Side-chain substitutions in a minibinder against FMN reductase (NADH) 3

The target was FMN reductase (NADH) 3, with this sequence: MDMAFLNEKDDAISQSDFKMSMRHLAGAVSVITVGDEEERTGFTATSVSSLSADVPSVIVSVNRTSSSWPVLEKYCRFCINVLACDQEHVAQSFAGVGGRRGVERYAGAQWHKLATGTAALKDALTVLDCELETAIPHYSHAILIGRVRAITLRQSAEPLLYWRGGYRRLQIASALHPEN

The starting minibinder had this sequence: MTVDDLTPDQRERLYALLEEHKDYYGDPSPERFKRFVEAQSEEDIARALESPVAAAMVIDELNVL

Structure prediction before any mutation:
Amino acid sequence: MDMAFLNEKDDAISQSDFKMSMRHLAGAVSVITVGDEEERTGFTATSVSSLSADVPSVIVSVNRTSSSWPVLEKYCRFCINVLACDQEHVAQSFAGVGGRRGVERYAGAQWHKLATGTAALKDALTVLDCELETAIPHYSHAILIGRVRAITLRQSAEPLLYWRGGYRRLQIASALHPEN
Amino acid sequence: MTVDDLTPDQRERLYALLEEHKDYYGDPSPERFKRFVEAQSEEDIARALESPVAAAMVIDELNVL
């Protein structure tokens, strides 16, 4: 089934207008990794959000036509690898640049394991190692609720951002806020 | 846009891009190609044809496709 949906209202917002609007919502770039070493894959996303601090948990959406979806359903665990600004090549690989698929997406970076055993990106800004608690299919996507089991933090790193259809970096704070 | 708004070269190149991204988008078909093109503005089509990075951003942008 493609992404098309029936337009049951003749004045519905066009997909093009919706995409244009969403481009103004700046987001941190993450790579979602899933699977074991023999059938691992993943995808690039900006839809990561916290859900609750009381029970450390996150949400992220996944397109159900993605090859990651059946792997998520099988393994029920994933890492959210929040990218540092020097990791744009990882974002590109997990978005399929160069035709990379599945395990091929992992080349060019270093990976280790945390509590769930899912691949965690070395030197990511932060990694959230999650068990998949719930997947809520809706329209073309599923909303994933992940229970966070382990975290890494990288000191002194800045995020990779996505805004207006492109990867972005923060300006150096000393240049914008000069000190004496 | 519609498929008829594209040149034959643009159609061939865009179909090939969807094939490259089938792990995300699913196997292309005439119907999926048509739906993909109809979801894009003219600017988005031009961007997707500029470079592999731009193509990925149009196809995988914001998980809305």

All structures and binding effects described here are computed predictions, which only experiments could confirm.

Round 1. The first substitution was Tyr24 to Glu, in helix 1 of the binder. The starting design could not be placed reliably on the target, so no contacts could be assigned to the tyrosine. Predicted affinity was far higher with the glutamate, and this variant became the running best. The binder now adopted a defined pose, in which Glu24 rested against target Ala95 and formed a salt bridge with target Arg105. Pairing a carboxylate with that arginine probably helped to fix helix 1 in place, as a bulky, neutral tyrosine could not.

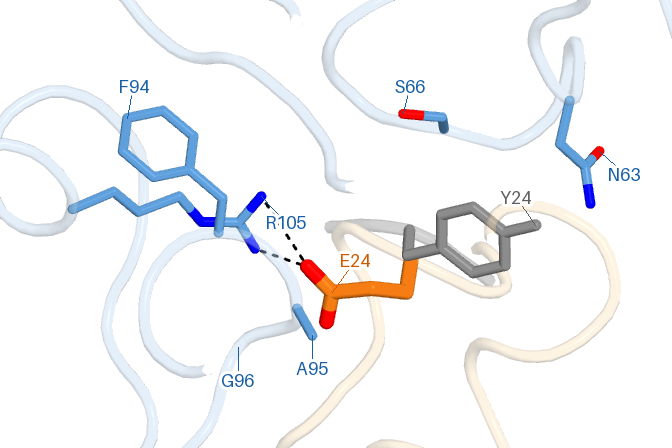
Tyr24 to Glu, with the old side chain in gray, the new one in orange, and target residues including Phe94, Ala95 and Arg105 in blue. Only one of the repeated predictions is pictured each time, with dashes for its possible hydrogen bonds; the text follows the consensus of the predictions, so the two can differ.

Round 2. The neighboring binder position was changed from Asp23 to Thr. The aspartate lay against target Ser67 and Arg101, and its backbone was hydrogen-bonded to the backbone of Ser67. The variant had far lower predicted affinity, so Asp23 stayed. No dependable pose remained from which to read new contacts. Losing a negative charge beside Arg101 may have mattered, and the branched threonine may also have suited this part of the helix poorly.

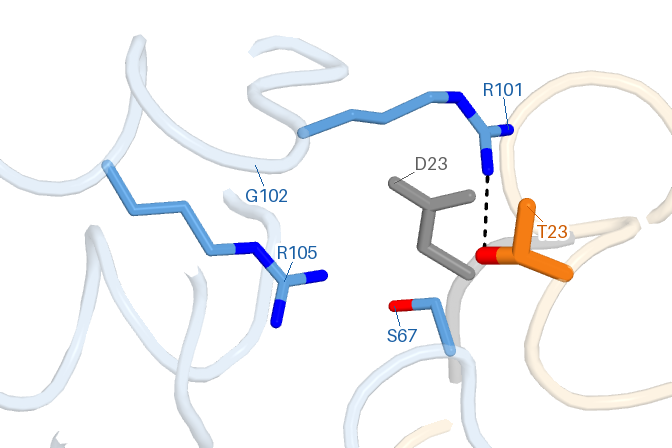
Asp23 to Thr, shown with target Ser67, Arg101, Gly102 and Arg105.

Round 3. In helix 4 of the binder, Asp60 to Thr replaced a side chain that touched target Ala95. Predicted affinity came out lower, and the running best was unchanged. Thr60 only grazed Ala95. Elsewhere, binder Glu61 and Val64 gained contacts with target Tyr162 and Thr44, respectively, while binder Glu20 lost its hydrogen bond to the backbone of target Gly99. Threonine seems to have given up some of the aspartate's contact without being large enough to reach a new partner.

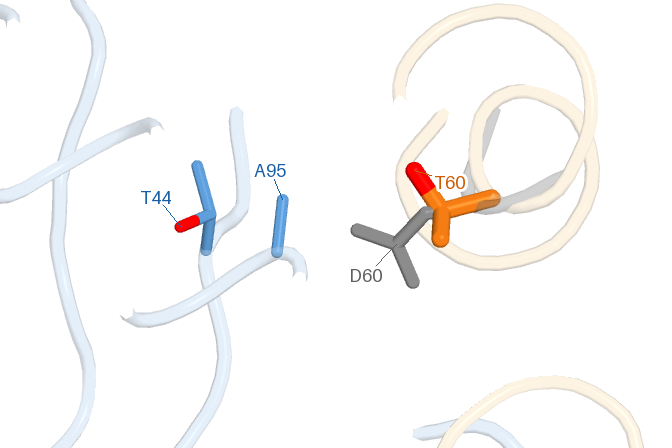
Asp60 to Thr, shown with target Thr44 and Ala95.

Round 4. Two binder substitutions were made together, Arg47 to Ala in helix 3 and Asp60 to Phe in helix 4. Arg47 donated a hydrogen bond to the backbone of target Gly165 and sat near the similarly charged target Arg23, while Asp60 touched target Ala95. The pair gave higher predicted affinity, and both were carried forward. Ala47 had no lasting contact with the target, whereas Phe60 settled against target Thr44 and Tyr162. Binder Glu61 also met Tyr162, and the backbones of binder Asp23 and Ala39 gained hydrogen bonds to target Ser67 and Lys19, although helix 1 lost some bonding to target Gly99 and Arg101. Relief of charge repulsion and better packing by the aromatic ring are both plausible causes, but neither substitution was tested alone.

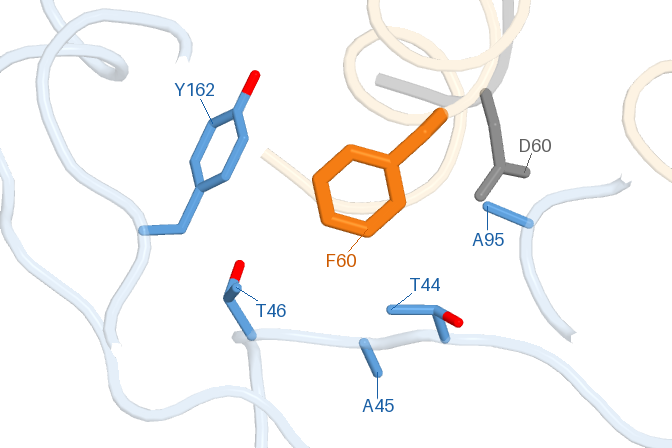
Asp60 to Phe, shown with target Thr44, Ala45, Thr46, Ala95 and Tyr162.

Round 5. This round tested Asp23 to Leu. In the running best, the aspartate touched target Ser67 and Arg101, and its backbone was hydrogen-bonded to both the backbone and the side chain of Ser67. Predicted affinity was much lower, and the leucine was dropped. Leu23 kept all of these contacts, but binder Glu20 lost a backbone hydrogen bond to Arg101, and binder His21 and Glu61 no longer lay against target Gly96 and Lys19. Like threonine, leucine removed a negative charge next to Arg101, which suggests that the charge mattered even though no salt bridge was modelled there.

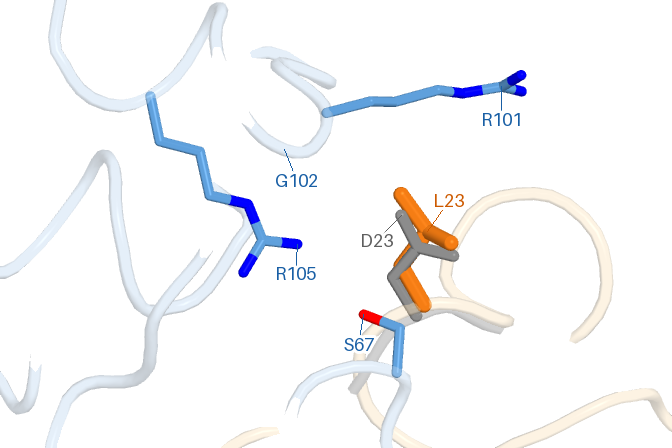
Asp23 to Leu, with target Ser67, Arg101, Gly102 and Arg105 alongside.

Round 6. Val64 to Arg exchanged a small hydrophobic residue in helix 4, which rested on target Ala45, for a long charged one. Predicted affinity was about the same, and the running best kept its valine. Arg64 hydrogen-bonded to target Thr46 and lay along Tyr162, while binder Phe60 and Leu65 gained contacts with target Ala95 and Lys19. Against this, binder Glu61 lost its salt bridge to Lys19, and binder Asn63 lost its packing with target Asn63 and its backbone hydrogen bond to target His141. The gains and losses appear to have cancelled out.

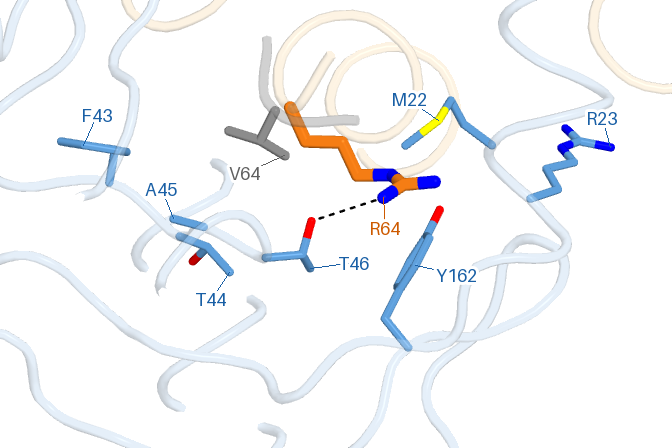
Val64 to Arg, among target residues including Arg23, Ala45, Thr46 and Tyr162.

Round 7. Glu24 to Arg was combined with Asn63 to Phe in the binder. Glu24 touched target Ala95 and paired with Arg105. Binder Asn63, in helix 4, lay against target Asn63 and hydrogen-bonded to it, and its backbone bonded to target His141. Together the substitutions left predicted affinity far lower, and neither was kept. The variant had no reliable placement on the target. An arginine facing Arg105 would be expected to turn attraction into repulsion, and a phenylalanine side chain cannot replace an amide's hydrogen bonding, so either change or both could have been responsible.

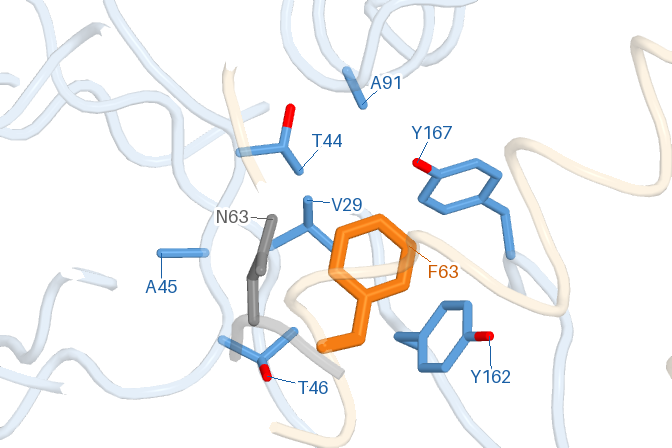
Binder Asn63 to Phe, laid onto the earlier design's pose, with target residues including Thr44, Ala45, Thr46 and Tyr162.

Round 8. In helix 2, Ala39 to Gln lengthened a binder residue that touched target Gln15 and accepted a backbone hydrogen bond from target Lys19. The result was lower predicted affinity, so the alanine remained. Gln39 still touched Gln15 and added a hydrogen bond to it, and binder Phe60 gained contact with target Ala95. These contacts do not explain the decline, but the round showed that an added hydrogen bond need not improve a design.

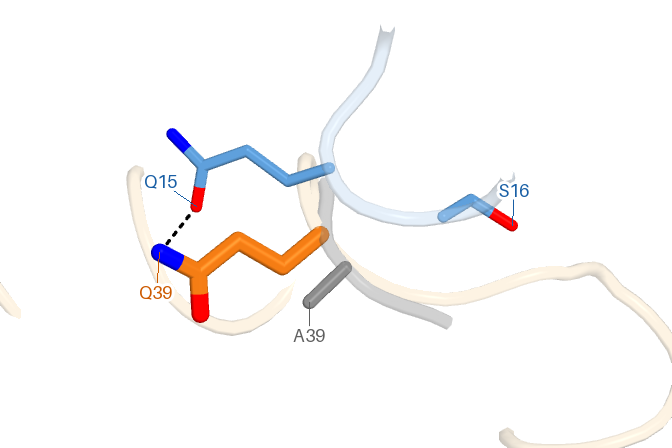
Ala39 to Gln, shown with target Gln15 and Ser16.

Round 9. Asp23 to Trp put a large aromatic side chain where the binder's aspartate met target Ser67 and Arg101 and bonded to Ser67 through its backbone. Predicted affinity was far lower than that of the running best, which stood. Trp23 preserved the local contacts, and binder Phe60 and Leu65 picked up target Ala95 and Lys19. As with leucine, however, binder Glu20 lost its backbone bond to Arg101 and binder His21 came away from target Gly96. Binder Val64 also left target Ala45. Three neutral replacements of very different shapes had now fared badly, pointing to a need for a small, acidic residue here.

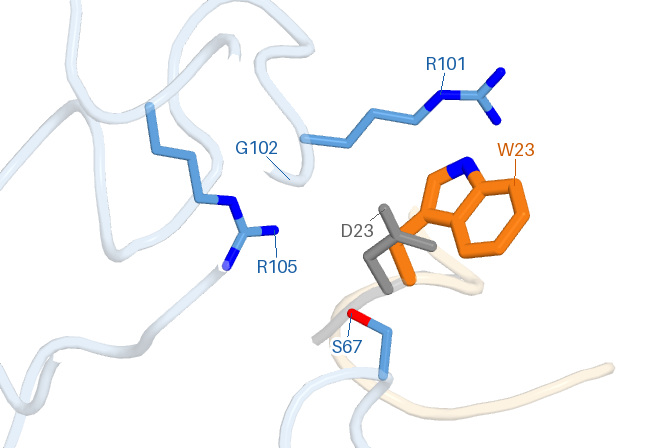
Asp23 to Trp, shown with target Ser67, Arg101, Gly102 and Arg105.

Round 10. Glu24 to Gln swapped the binder's carboxylate for an amide of nearly the same size, at the residue that touched target Ala95 and formed the salt bridge with Arg105. This lowered predicted affinity, and Glu24 was retained. Gln24 stayed against Ala95 and reached Arg105 with an ordinary hydrogen bond. Binder Phe60 gained contact with Ala95, while binder His21 and Glu61 lost packing against target Gly96 and Arg23. Because the side chain's shape hardly changed, the comparison suggests that the negative charge itself contributed.

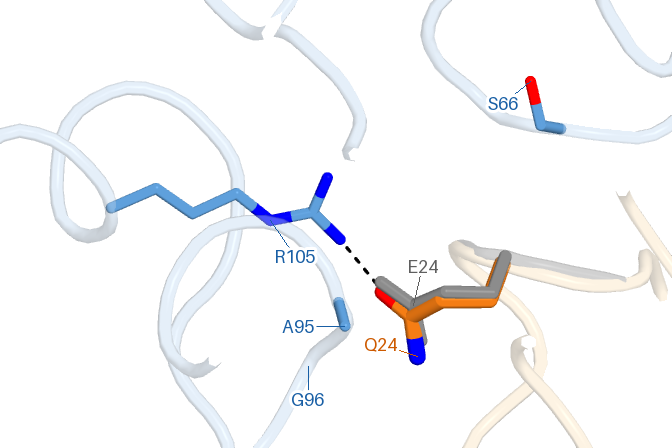
Glu24 to Gln, with target Ser66, Ala95, Gly96 and Arg105 alongside.

Round 11. In the loop after helix 1, Gly26 to Glu added a side chain where the binder only brushed target Thr65. Much lower predicted affinity followed, and the glycine stayed. Glu26 made fuller contact with Thr65, but the backbones of binder Glu20, Asp23 and Tyr25 lost hydrogen bonds to target Arg101, Ser67 and Thr65, respectively. Glycine can adopt backbone angles that other residues find costly, and here it probably let the end of the helix turn in a way that presented its backbone to the target.

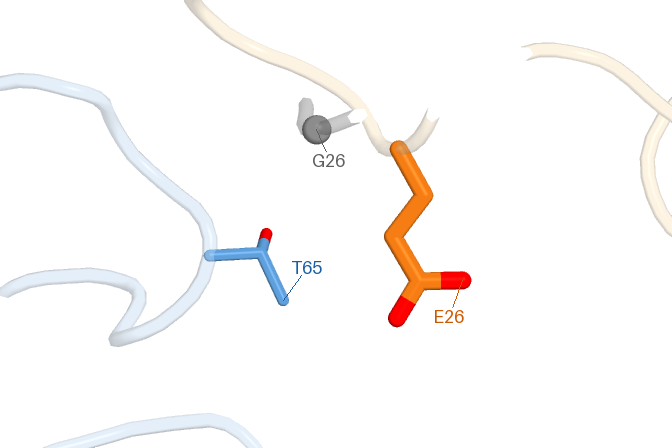
Gly26 to Glu, shown with target Thr65.

Round 12. The next substitution was Ala56 to Asn in helix 4, where the binder's methyl group sat against target Val97. Predicted affinity was lower, and the variant was set aside. Asn56 still touched Val97, but binder His21 lost contact with target Gly96, and the backbone of binder Ala39 lost its hydrogen bond to target Lys19. A larger, polar amide was likely a poorer match for the valine side chain, which offers no hydrogen-bonding partner to replace displaced water.

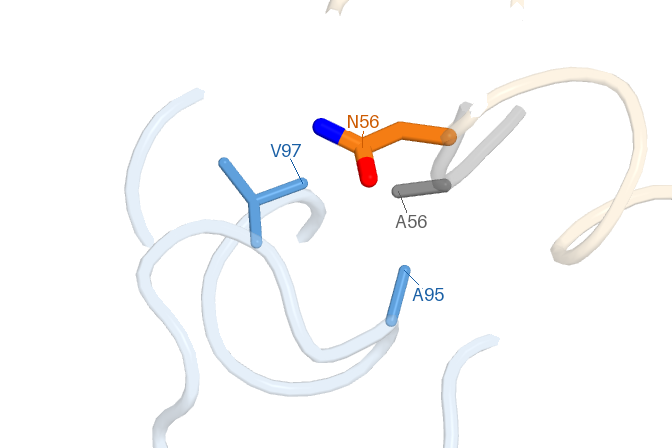
Ala56 to Asn, shown with target Ala95 and Val97.

Round 13. At the end of helix 1, Tyr25 to Leu altered a binder residue whose link to the target was a backbone hydrogen bond with Thr65. With leucine, predicted affinity was higher, making this variant the running best. Leu25 kept the backbone bond. Binder Glu20 traded its backbone bond with target Arg101 for packing and hydrogen bonding at target Gly99, and binder Ala56 gained contact with target Ala95. Meanwhile, binder Glu24 lost contact with Ala95, and binder Ala39 lost its bond to target Lys19. Since the leucine made no new contact itself, the benefit was probably indirect, perhaps through a more stable helix or a small shift in its seating.

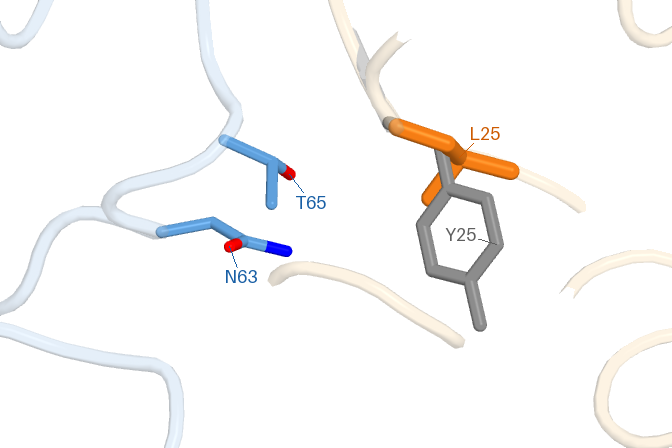
Tyr25 to Leu, shown with target Asn63 and Thr65.

Round 14. Glu38 to Ser shortened a side chain in binder helix 2 that made only glancing contact with target Ser16. Predicted affinity was essentially unchanged, so the running best kept Glu38. Ser38 merely skimmed target Gln15 and Ser16, and binder Glu61 gained packing against target Lys19. The position seems to have been too peripheral for either side chain to matter much.

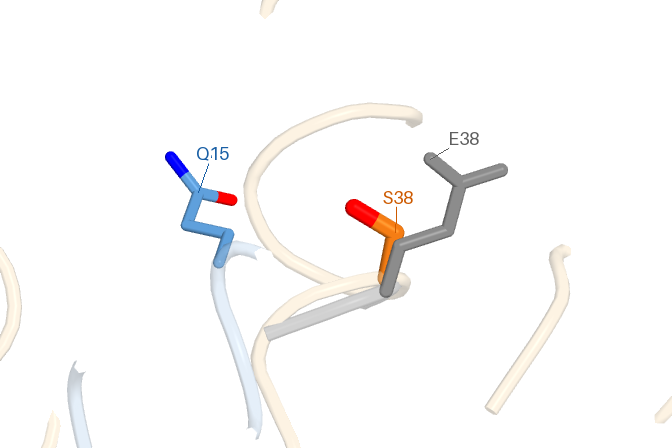
Glu38 to Ser, shown with target Gln15.

Round 15. Val64 to Asn placed a compact polar residue where the binder's valine lay against target Ala45. The variant showed higher predicted affinity and became the running best. Asn64 hydrogen-bonded to both the backbone and the side chain of target Thr46, and binder Glu61 and Leu65 settled against target Lys19. Binder Ala56, Phe60 and Asn63 gave up packing with target Ala95, Ala45 and Asn63, respectively. Arginine had also reached Thr46, but the shorter amide engaged its backbone too and spared the Glu61 salt bridge to Lys19, which may explain the different outcomes.

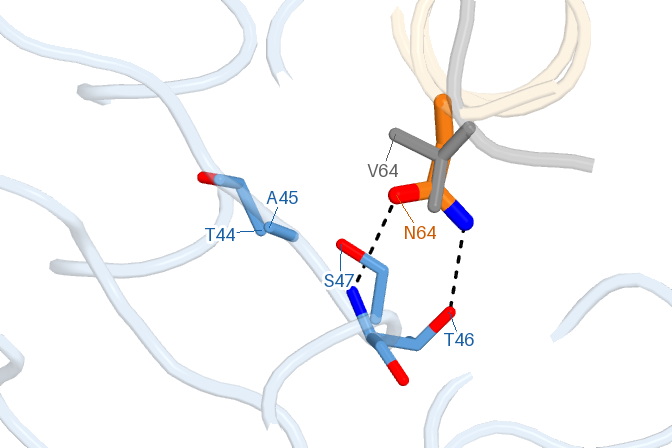
Val64 to Asn, with target Thr44, Ala45, Thr46 and Ser47 alongside.

The best design overall carried Tyr24 to Glu, Tyr25 to Leu, Arg47 to Ala, Asp60 to Phe and Val64 to Asn, and its predicted affinity was far higher than that of the start. Its interface was modelled with confidence, and its sequence was: MTVDDLTPDQRERLYALLEEHKDELGDPSPERFKRFVEAQSEEDIAAALESPVAAAMVIFELNNL

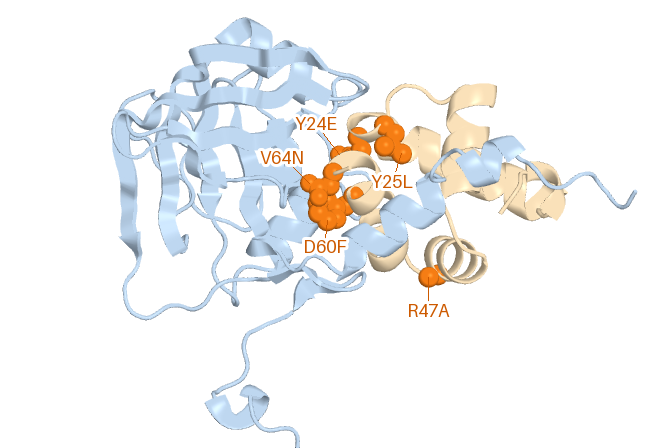
The whole final complex, with the target in pale blue, the binder in pale orange, and the side chains that differ from the start as orange spheres.

Against this target, the predictions favored acidic binder residues facing two basic patches. At one, Asp23 lay against target Arg101 and Glu24 paired with target Arg105. At the other, Asp44 and Glu61 formed salt bridges with target Lys19 and Arg23, although neither binder position was varied. The end of helix 1 also bonded through its backbone to target Thr65 and Ser67, and it did best with leucine at position 25 and glycine at 26.

Along helix 4, the predictions favored a small nonpolar residue at 56 against target Val97 and a short amide at 64 for target Thr46. An aromatic ring at 60, against target Thr44 and Tyr162, was favored in combination with alanine at 47. Binder Met57 added hydrophobic contact around target Tyr162 and Tyr167, binder Leu65 did so at target Phe18 and Met22, and binder Asn63 hydrogen-bonded to target Asn63 and His141. The predictions argued against neutral replacements at 23 or 24, glutamate at 26, larger amides in place of Ala39 or Ala56, threonine at 60, and the pairing of arginine at 24 with phenylalanine at 63.